# Side-chain replacements in a minibinder for an AsnC family regulator

The target is an AsnC family transcriptional regulator from Caldiarchaeum subterraneum.

Target sequence: MVKAYVLVSAKPGTSEDIVRFLKEASAIKGVVAADSVFGRYDAIITLEVEDLRTLSQVLYKVIEKIPNVVRTETCIVMFSGNG

Starting binder: DEREEIIDEVLDVVDDQMAAGKLDPEILREAIEKLNALRDADTDEDFKEFLKALIKAIRVILARAENQ

In silico complex, binder last:
């Protein structure tokens, strides 16, 4: 099981573009959360998938739906604090 | 597209290493080299950021293999 976060920066646009993106992204298998956030980024997409290959496939599907993208950053969880 | 196929092949090899519990440092180094080559050749910044994250993850796995 692989967990990752996609940190999305998008150009200023309508809130409807961001809302549509969040809805479309959350429908993708492997996306466990899609949140609009206030801060340095505009959205955070949380992924939980079986392996790294599946991560790559899901990530491509998420990135292609981002409206007016400026930048994405991907953080892959390597260790949990429980361990 | 061809770069997705290369990524899939590389990640299959790494995933197989992890699943088998047998971590071969040379195999992991080769995986990193292939991903670096894709990263250096690509102009898509989002794709390069994804490759950067993958390379970092594999480097941690490589460090574990070298400590065994």
């Amino acid at each position: 099981m692989v967990k990752a976060y996609v940190l999305v920066s998008a150009k200023p646009g309508t809130s409807e573009d961001i809302v549509r993106f969040l809805k479309e992204a959350s429908a993708i298998k492997g996306v466990v959360a899609a949140d609009s956030v206030f801060g340095r980024y505009d959205a955070i997409i949380t992924l939980e998938v079986e392996d790294l290959r599946t991560l790559s496939q899901v990530l491509y599907k998420v990135i292609e739906k981002i409206p007016n993208v400026v930048r994405t950053e991907t953080c892959i969880v390597m260790f949990s604090g429980n361990g | 597209d061809e770069r997705e196929e290369i990524i899939d092949e590389v990640l299959d090899v790494v995933d197989d290493q992890m699943a088998a519990g047998k971590l071969d440092p040379e195999i992991l180094r080769e995986a990193i080299e292939k991903l670096n080559a894709l990263r250096d050749a690509d102009t898509d910044e989002d794709f390069k950021e994804f490759l950067k994250a993958l390379i970092k993850a594999i480097r941690v796995i490589l460090a574990r293999a070298e400590n065994q």

All structures and binding changes here come from a computational model, not from measurement.

## Step 1: D15E and E49N

The binder's D15, in helix 1, lies against target D51 and L52 and hydrogen-bonds to the backbone of L52 and R53. Binder E49, in helix 3, grazes target T72. What follows from replacing both?

Prediction: Computed binding goes down, so the starting design remains the parent, the best design so far. The variant cannot be placed reliably. Longer glutamate may spoil the backbone bonds, though E49N could also contribute.

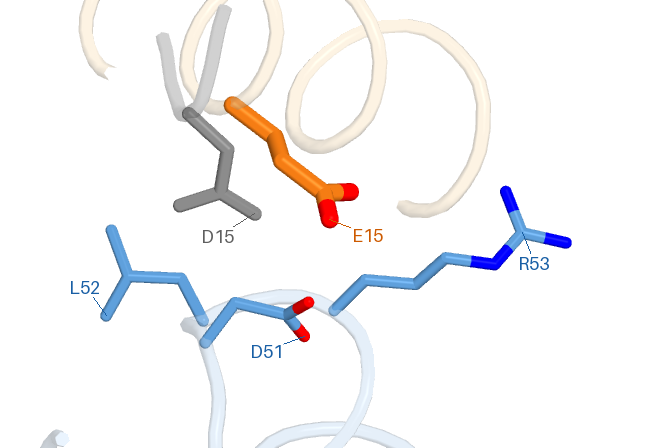
D15E beside target D51, L52 and R53, with the old side chain gray, the new one orange and target residues blue. Only one of the repeated predictions is pictured each time, with dashes for its possible hydrogen bonds; the description keeps to bonds found in a majority of the models.

## Step 2: E33A

Binder E33, in helix 2, has no lasting contact with the target. Does trimming it to alanine matter?

Prediction: Predicted affinity is about level, and the parent stays. The variant's pose is uncertain, but the result fits a position outside the interface.

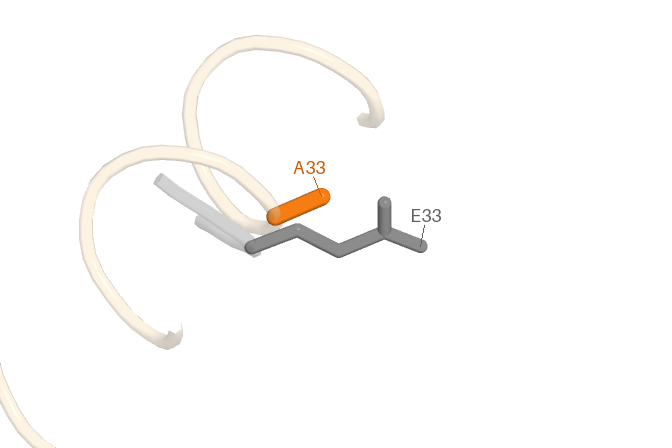
E33A, with no target residue close enough to draw.

## Step 3: D46Q and R64A

In binder helix 3, D46 hydrogen-bonds to target T72, and R64 rests on target F79. What does removing both charges do?

Prediction: The modelled interaction hardly changes, and neither replacement is kept. Q46 retains the hydrogen bond and reaches target I63 and V69, while A64 loses steady contact. A gain and a loss may cancel, or both may be minor.

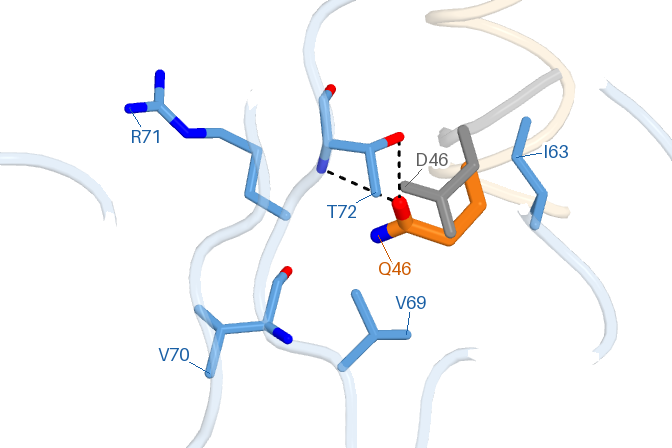
D46Q with target I63, V69 and T72.

## Step 4: D15Y

Binder D15 bonds to the backbone of target L52 and R53, but sits near the like charge of target D51. How does uncharged tyrosine fare?

Prediction: It is disfavored by the calculation and dropped, with no dependable pose. Aspartate is well suited to accepting backbone hydrogen bonds at the start of a helix, which probably outweighs the nearby repulsion.

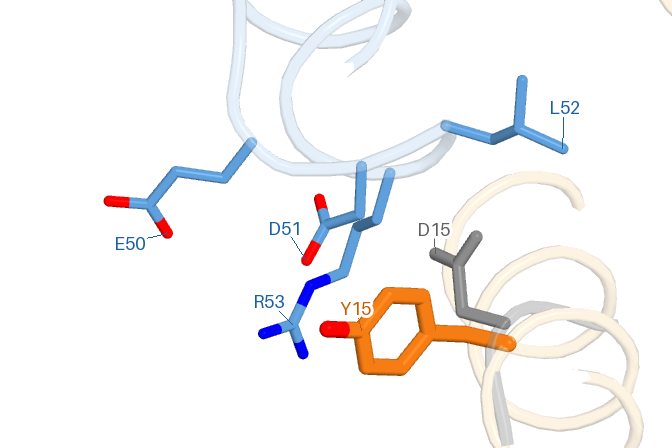
D15Y with target E50, D51, L52 and R53.

## Step 5: L11R, D12E and F47L

In binder helix 1, L11 touches target L52 and R53, and D12 forms a salt bridge with that arginine. In helix 3, F47 meets target Y60. What happens when all three change?

Prediction: Predicted affinity falls, and the parent stands. No reliable pose emerges. R11 may repel target R53, but the longer acid or the missing aromatic ring could also be responsible.

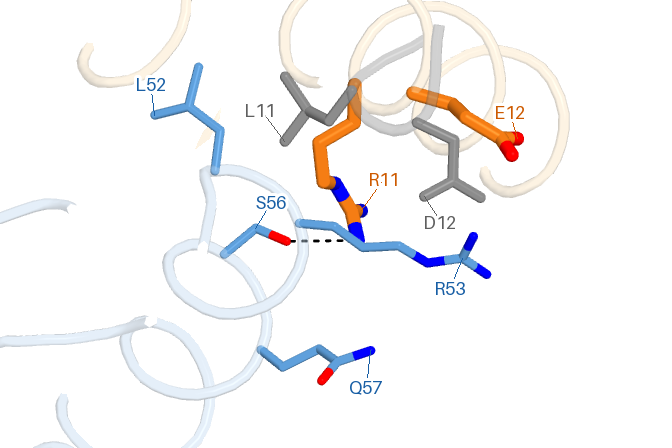
L11R and D12E with target L52, R53, S56 and Q57.

## Step 6: E4H and D46F

Binder E4, in helix 1, just brushes target Y60, while D46 hydrogen-bonds to target T72. What comes of exchanging both acids for rings?

Prediction: The pair is computed to be favorable and enters the parent. H4 settles against target Y60, F46 only skims target I63, and binder R64 gains a hydrogen bond to the backbone of target M78. Rings may suit this largely nonpolar patch better than acids, although neither replacement can be credited alone.

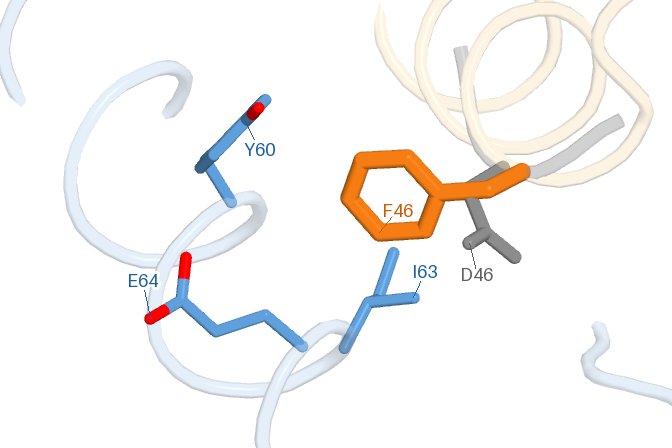
D46F with target Y60, I63 and E64.

## Step 7: K56R

Binder K56, in helix 3, hydrogen-bonds to the backbone of target T74. Does arginine behave differently?

Prediction: Computed binding holds roughly steady, and lysine stays. R56 makes only faint contact with T74, suggesting that the hydrogen bond contributes little.

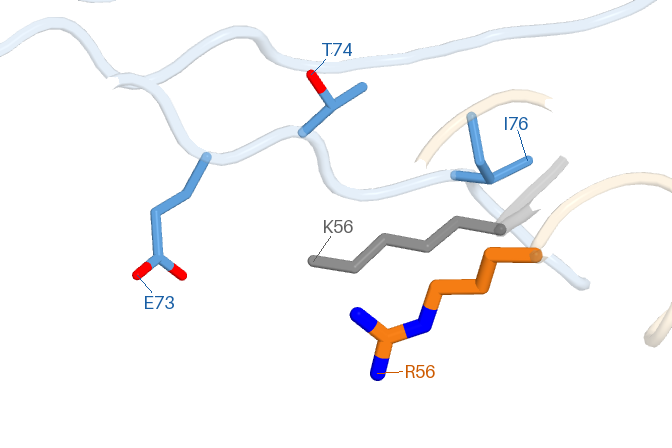
K56R with target E73, T74 and I76.

## Step 8: D15E and L54V

Binder D15 holds the backbone of target L52 and R53, and L54, in helix 3, leans on target S56. What if the first grows and the second shrinks?

Prediction: The modelled interaction gets much weaker, and both are discarded. There is no trustworthy pose to inspect. Every variant lacking D15 has lost ground, which casts suspicion on D15E, but valine may also leave a gap.

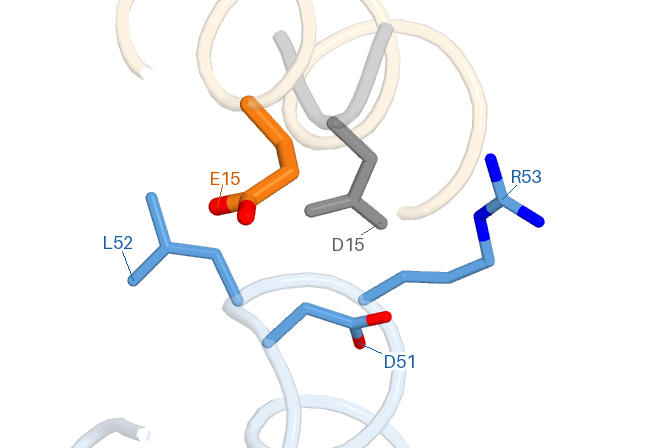
D15E with target D51, L52 and R53.

## Step 9: H4F and L11M

In binder helix 1, H4 contacts target Y60, and L11 contacts target L52 and R53. How do phenylalanine and methionine compare?

Prediction: The calculation shows no clear preference, so the parent is retained. Both new side chains keep the same partners, suggesting some tolerance. Elsewhere, binder A53 leaves target T74, and R64 trades its hydrogen bond to target M78 for packing.

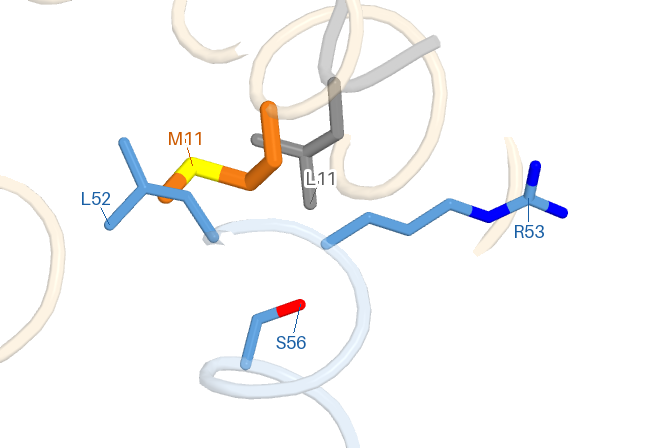
L11M with target L52, R53 and S56.

## Step 10: D8A, K22R and F50S

Binder D8, in helix 1, forms a salt bridge with target R53, and loop residue K22 has no steady partner. F50, in helix 3, covers target S56, L59 and Y60. What is the combined effect?

Prediction: Predicted affinity rises, and all three carry forward. A8 still touches target R53 without the salt bridge, R22 stays free, and S50 touches only target Y60. Binder I7 now reaches Y60 too and A57 reaches target M78, although V14 leaves target L52 and D44 nears the like-charged target E64. Removing the bulky ring may let the helices settle differently, but that replacement is not tested alone.

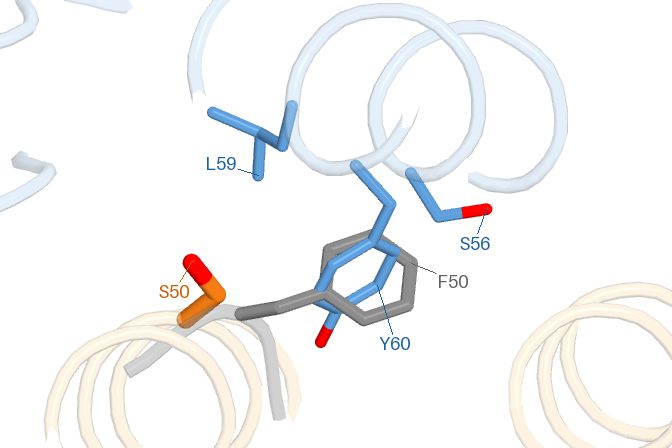
F50S with target S56, L59 and Y60.

## Step 11: L54F

Binder L54 now makes only glancing contact with target L52, L55, S56, Y60 and I76. What does a larger, aromatic side chain do here?

Prediction: Computed binding goes up, and F54 joins the parent. The ring nestles against target L52, L55, S56, L59 and I76, probably filling a hydrophobic hollow that leucine occupies loosely. Binder V14 regains target L52, F47 reaches target E64, and S50 hydrogen-bonds to target Y60.

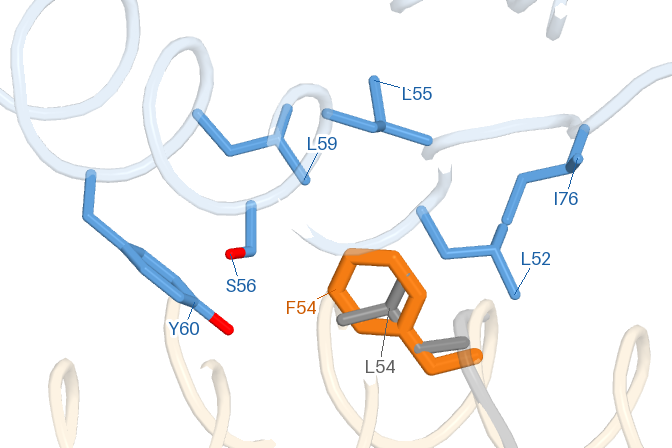
L54F with target L52, L55, S56, L59, Y60 and I76.

## Step 12: E45P

Binder E45, at the start of helix 3, makes no consistent target contact. How does proline fare?

Prediction: Predicted affinity is essentially unchanged, and E45 remains. P45 also stays clear of the target. Proline is often tolerated in a helix's first turn, which may explain the result.

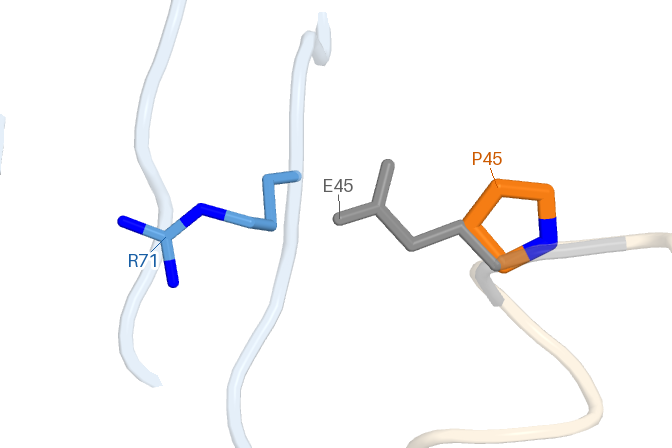
E45P with target R71.

## Step 13: I7V

Binder I7, in helix 1, sits against target Y60. Does removing one methyl group register?

Prediction: Valine is favored by the calculation and is kept. V7 still meets Y60, while binder F47 loses contact with target E64. The contacts do not explain the gain, though a smaller residue may fit more easily.

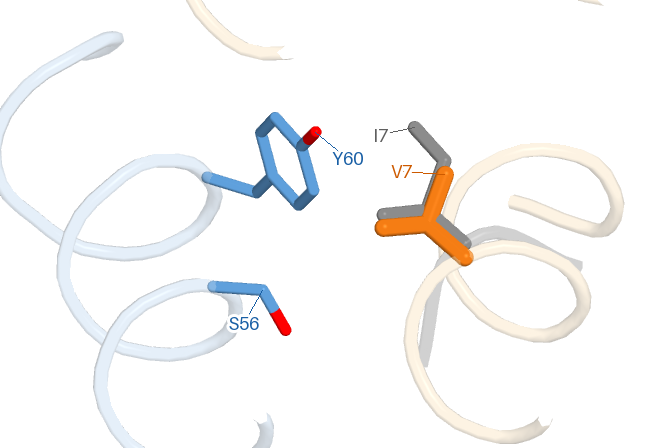
I7V with target S56 and Y60.

## Step 14: A53Y and A57L

In binder helix 3, A53 touches target T74, and A57 touches target I76 and M78. What happens when both are enlarged?

Prediction: Computed binding goes down sharply, so the alanines stay. Y53 contacts target E73 and T74 and bonds to the T72 backbone, and L57 adds target L52. However, binder F46 loses its packing against target T72, and E49 against T72 and E73. Bulk at one or both positions probably props the helix away from the target strand.

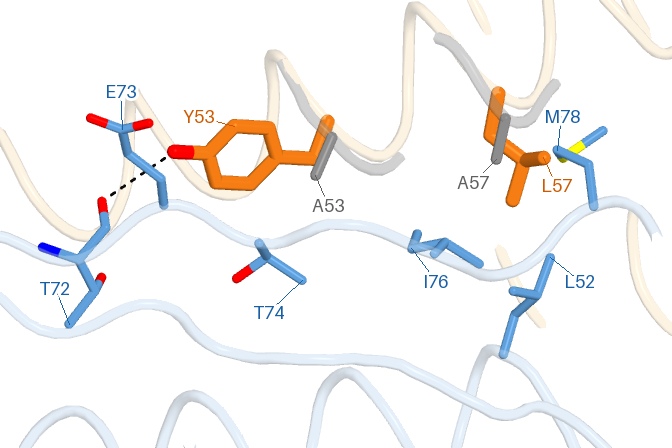
A53Y and A57L with target L52, T72, E73, T74, I76 and M78.

## Step 15: V7F

Binder V7 lies against target Y60. What does a ring in its place do?

Prediction: The replacement is computed to be strongly unfavorable, and valine remains. F7 touches target S56 and Y60, but binder S50 loses both its packing and its hydrogen bond with Y60. The ring seems to crowd out a more useful interaction.

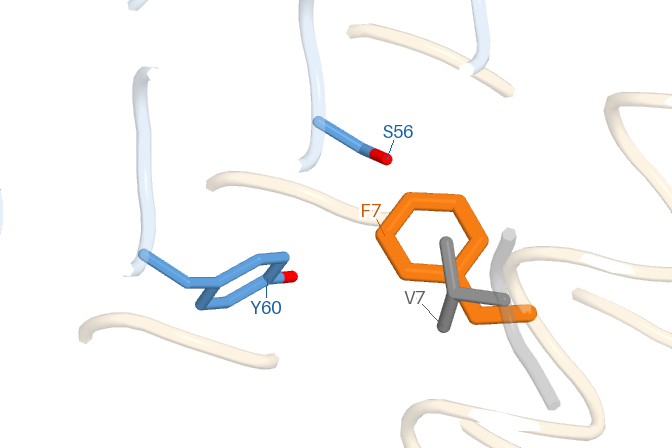
V7F with target S56 and Y60.

## Step 16: R64K

Binder R64, late in helix 3, hydrogen-bonds to the backbone of target M78. What changes with lysine?

Prediction: The modelled interaction is about as strong, and the parent is unchanged. K64 only grazes M78, so the bond appears dispensable.

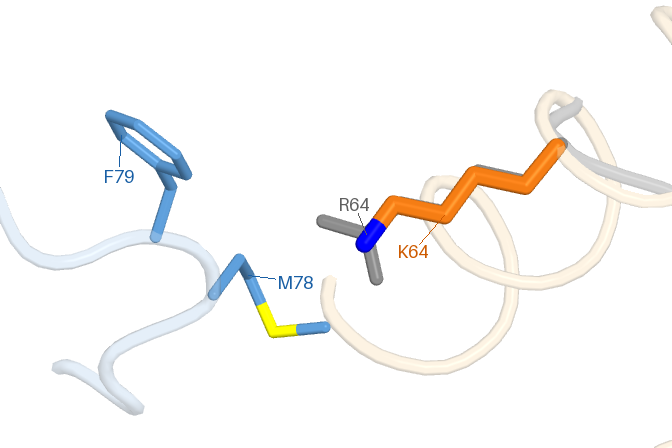
R64K with target M78 and F79.

## Step 17: V14F and F46H

Binder V14, in helix 1, touches target L52, while F46 by now spreads across target L59, Y60, I63, E64 and T72. How does this pair of replacements fare?

Prediction: Predicted affinity falls steeply, and neither is adopted. F14 still meets target L52. H46 contacts target E64 and hydrogen-bonds to T72 but gives up L59, Y60 and I63, and binder A57 loses target I76. Lost hydrophobic cover is a plausible cause, as is crowding by F14.

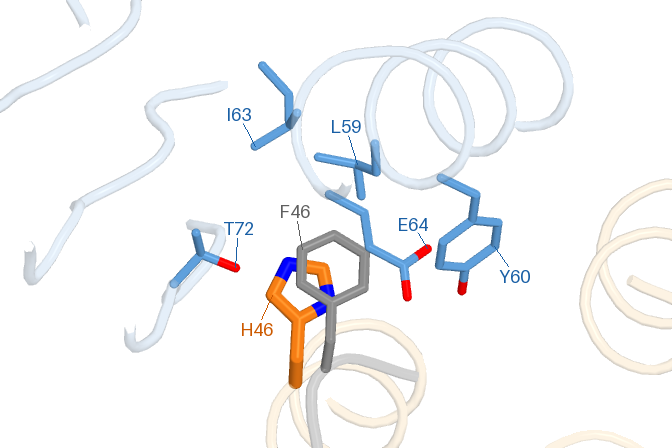
F46H with target L59, Y60, I63, E64 and T72.

## The resulting design

The best design comes from step 13 and carries E4H, I7V, D8A, K22R, D46F, F50S and L54F. Its computed binding is far stronger than that of the start.

Final binder: DERHEIVAEVLDVVDDQMAAGRLDPEILREAIEKLNALRDADTDEFFKESLKAFIKAIRVILARAENQ

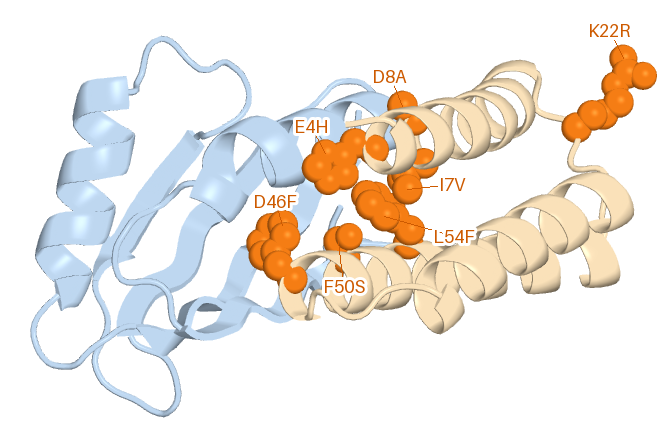
The final complex, with the target pale blue, the binder pale orange and side chains that differ from the start as orange spheres.

## What this target wants from a binder

The predictions favor an aromatic anchor at binder position 54, set among target L52, L55, L59 and I76. Around target Y60, they favor compact valine at binder position 7. Binder H4, F46 and S50 join F47 around the same tyrosine, though each of the three arrives alongside other replacements.

At target L52 and R53, the favored designs keep binder D15 for backbone hydrogen bonds, D12 for a salt bridge, and nonpolar residues at 11 and 14. Facing target T74, I76 and M78, they keep small alanines at binder positions 53 and 57. Binder positions 33, 45, 56 and 64 tolerate the replacements tried.

The calculation disfavors phenylalanine at 7, the variants that replace D15, and enlarging 53 and 57 together. It also disfavors V14F with F46H, and L11R with D12E and F47L. Added bulk appears to help where there is a hollow to fill, and to hurt where it displaces neighboring contacts.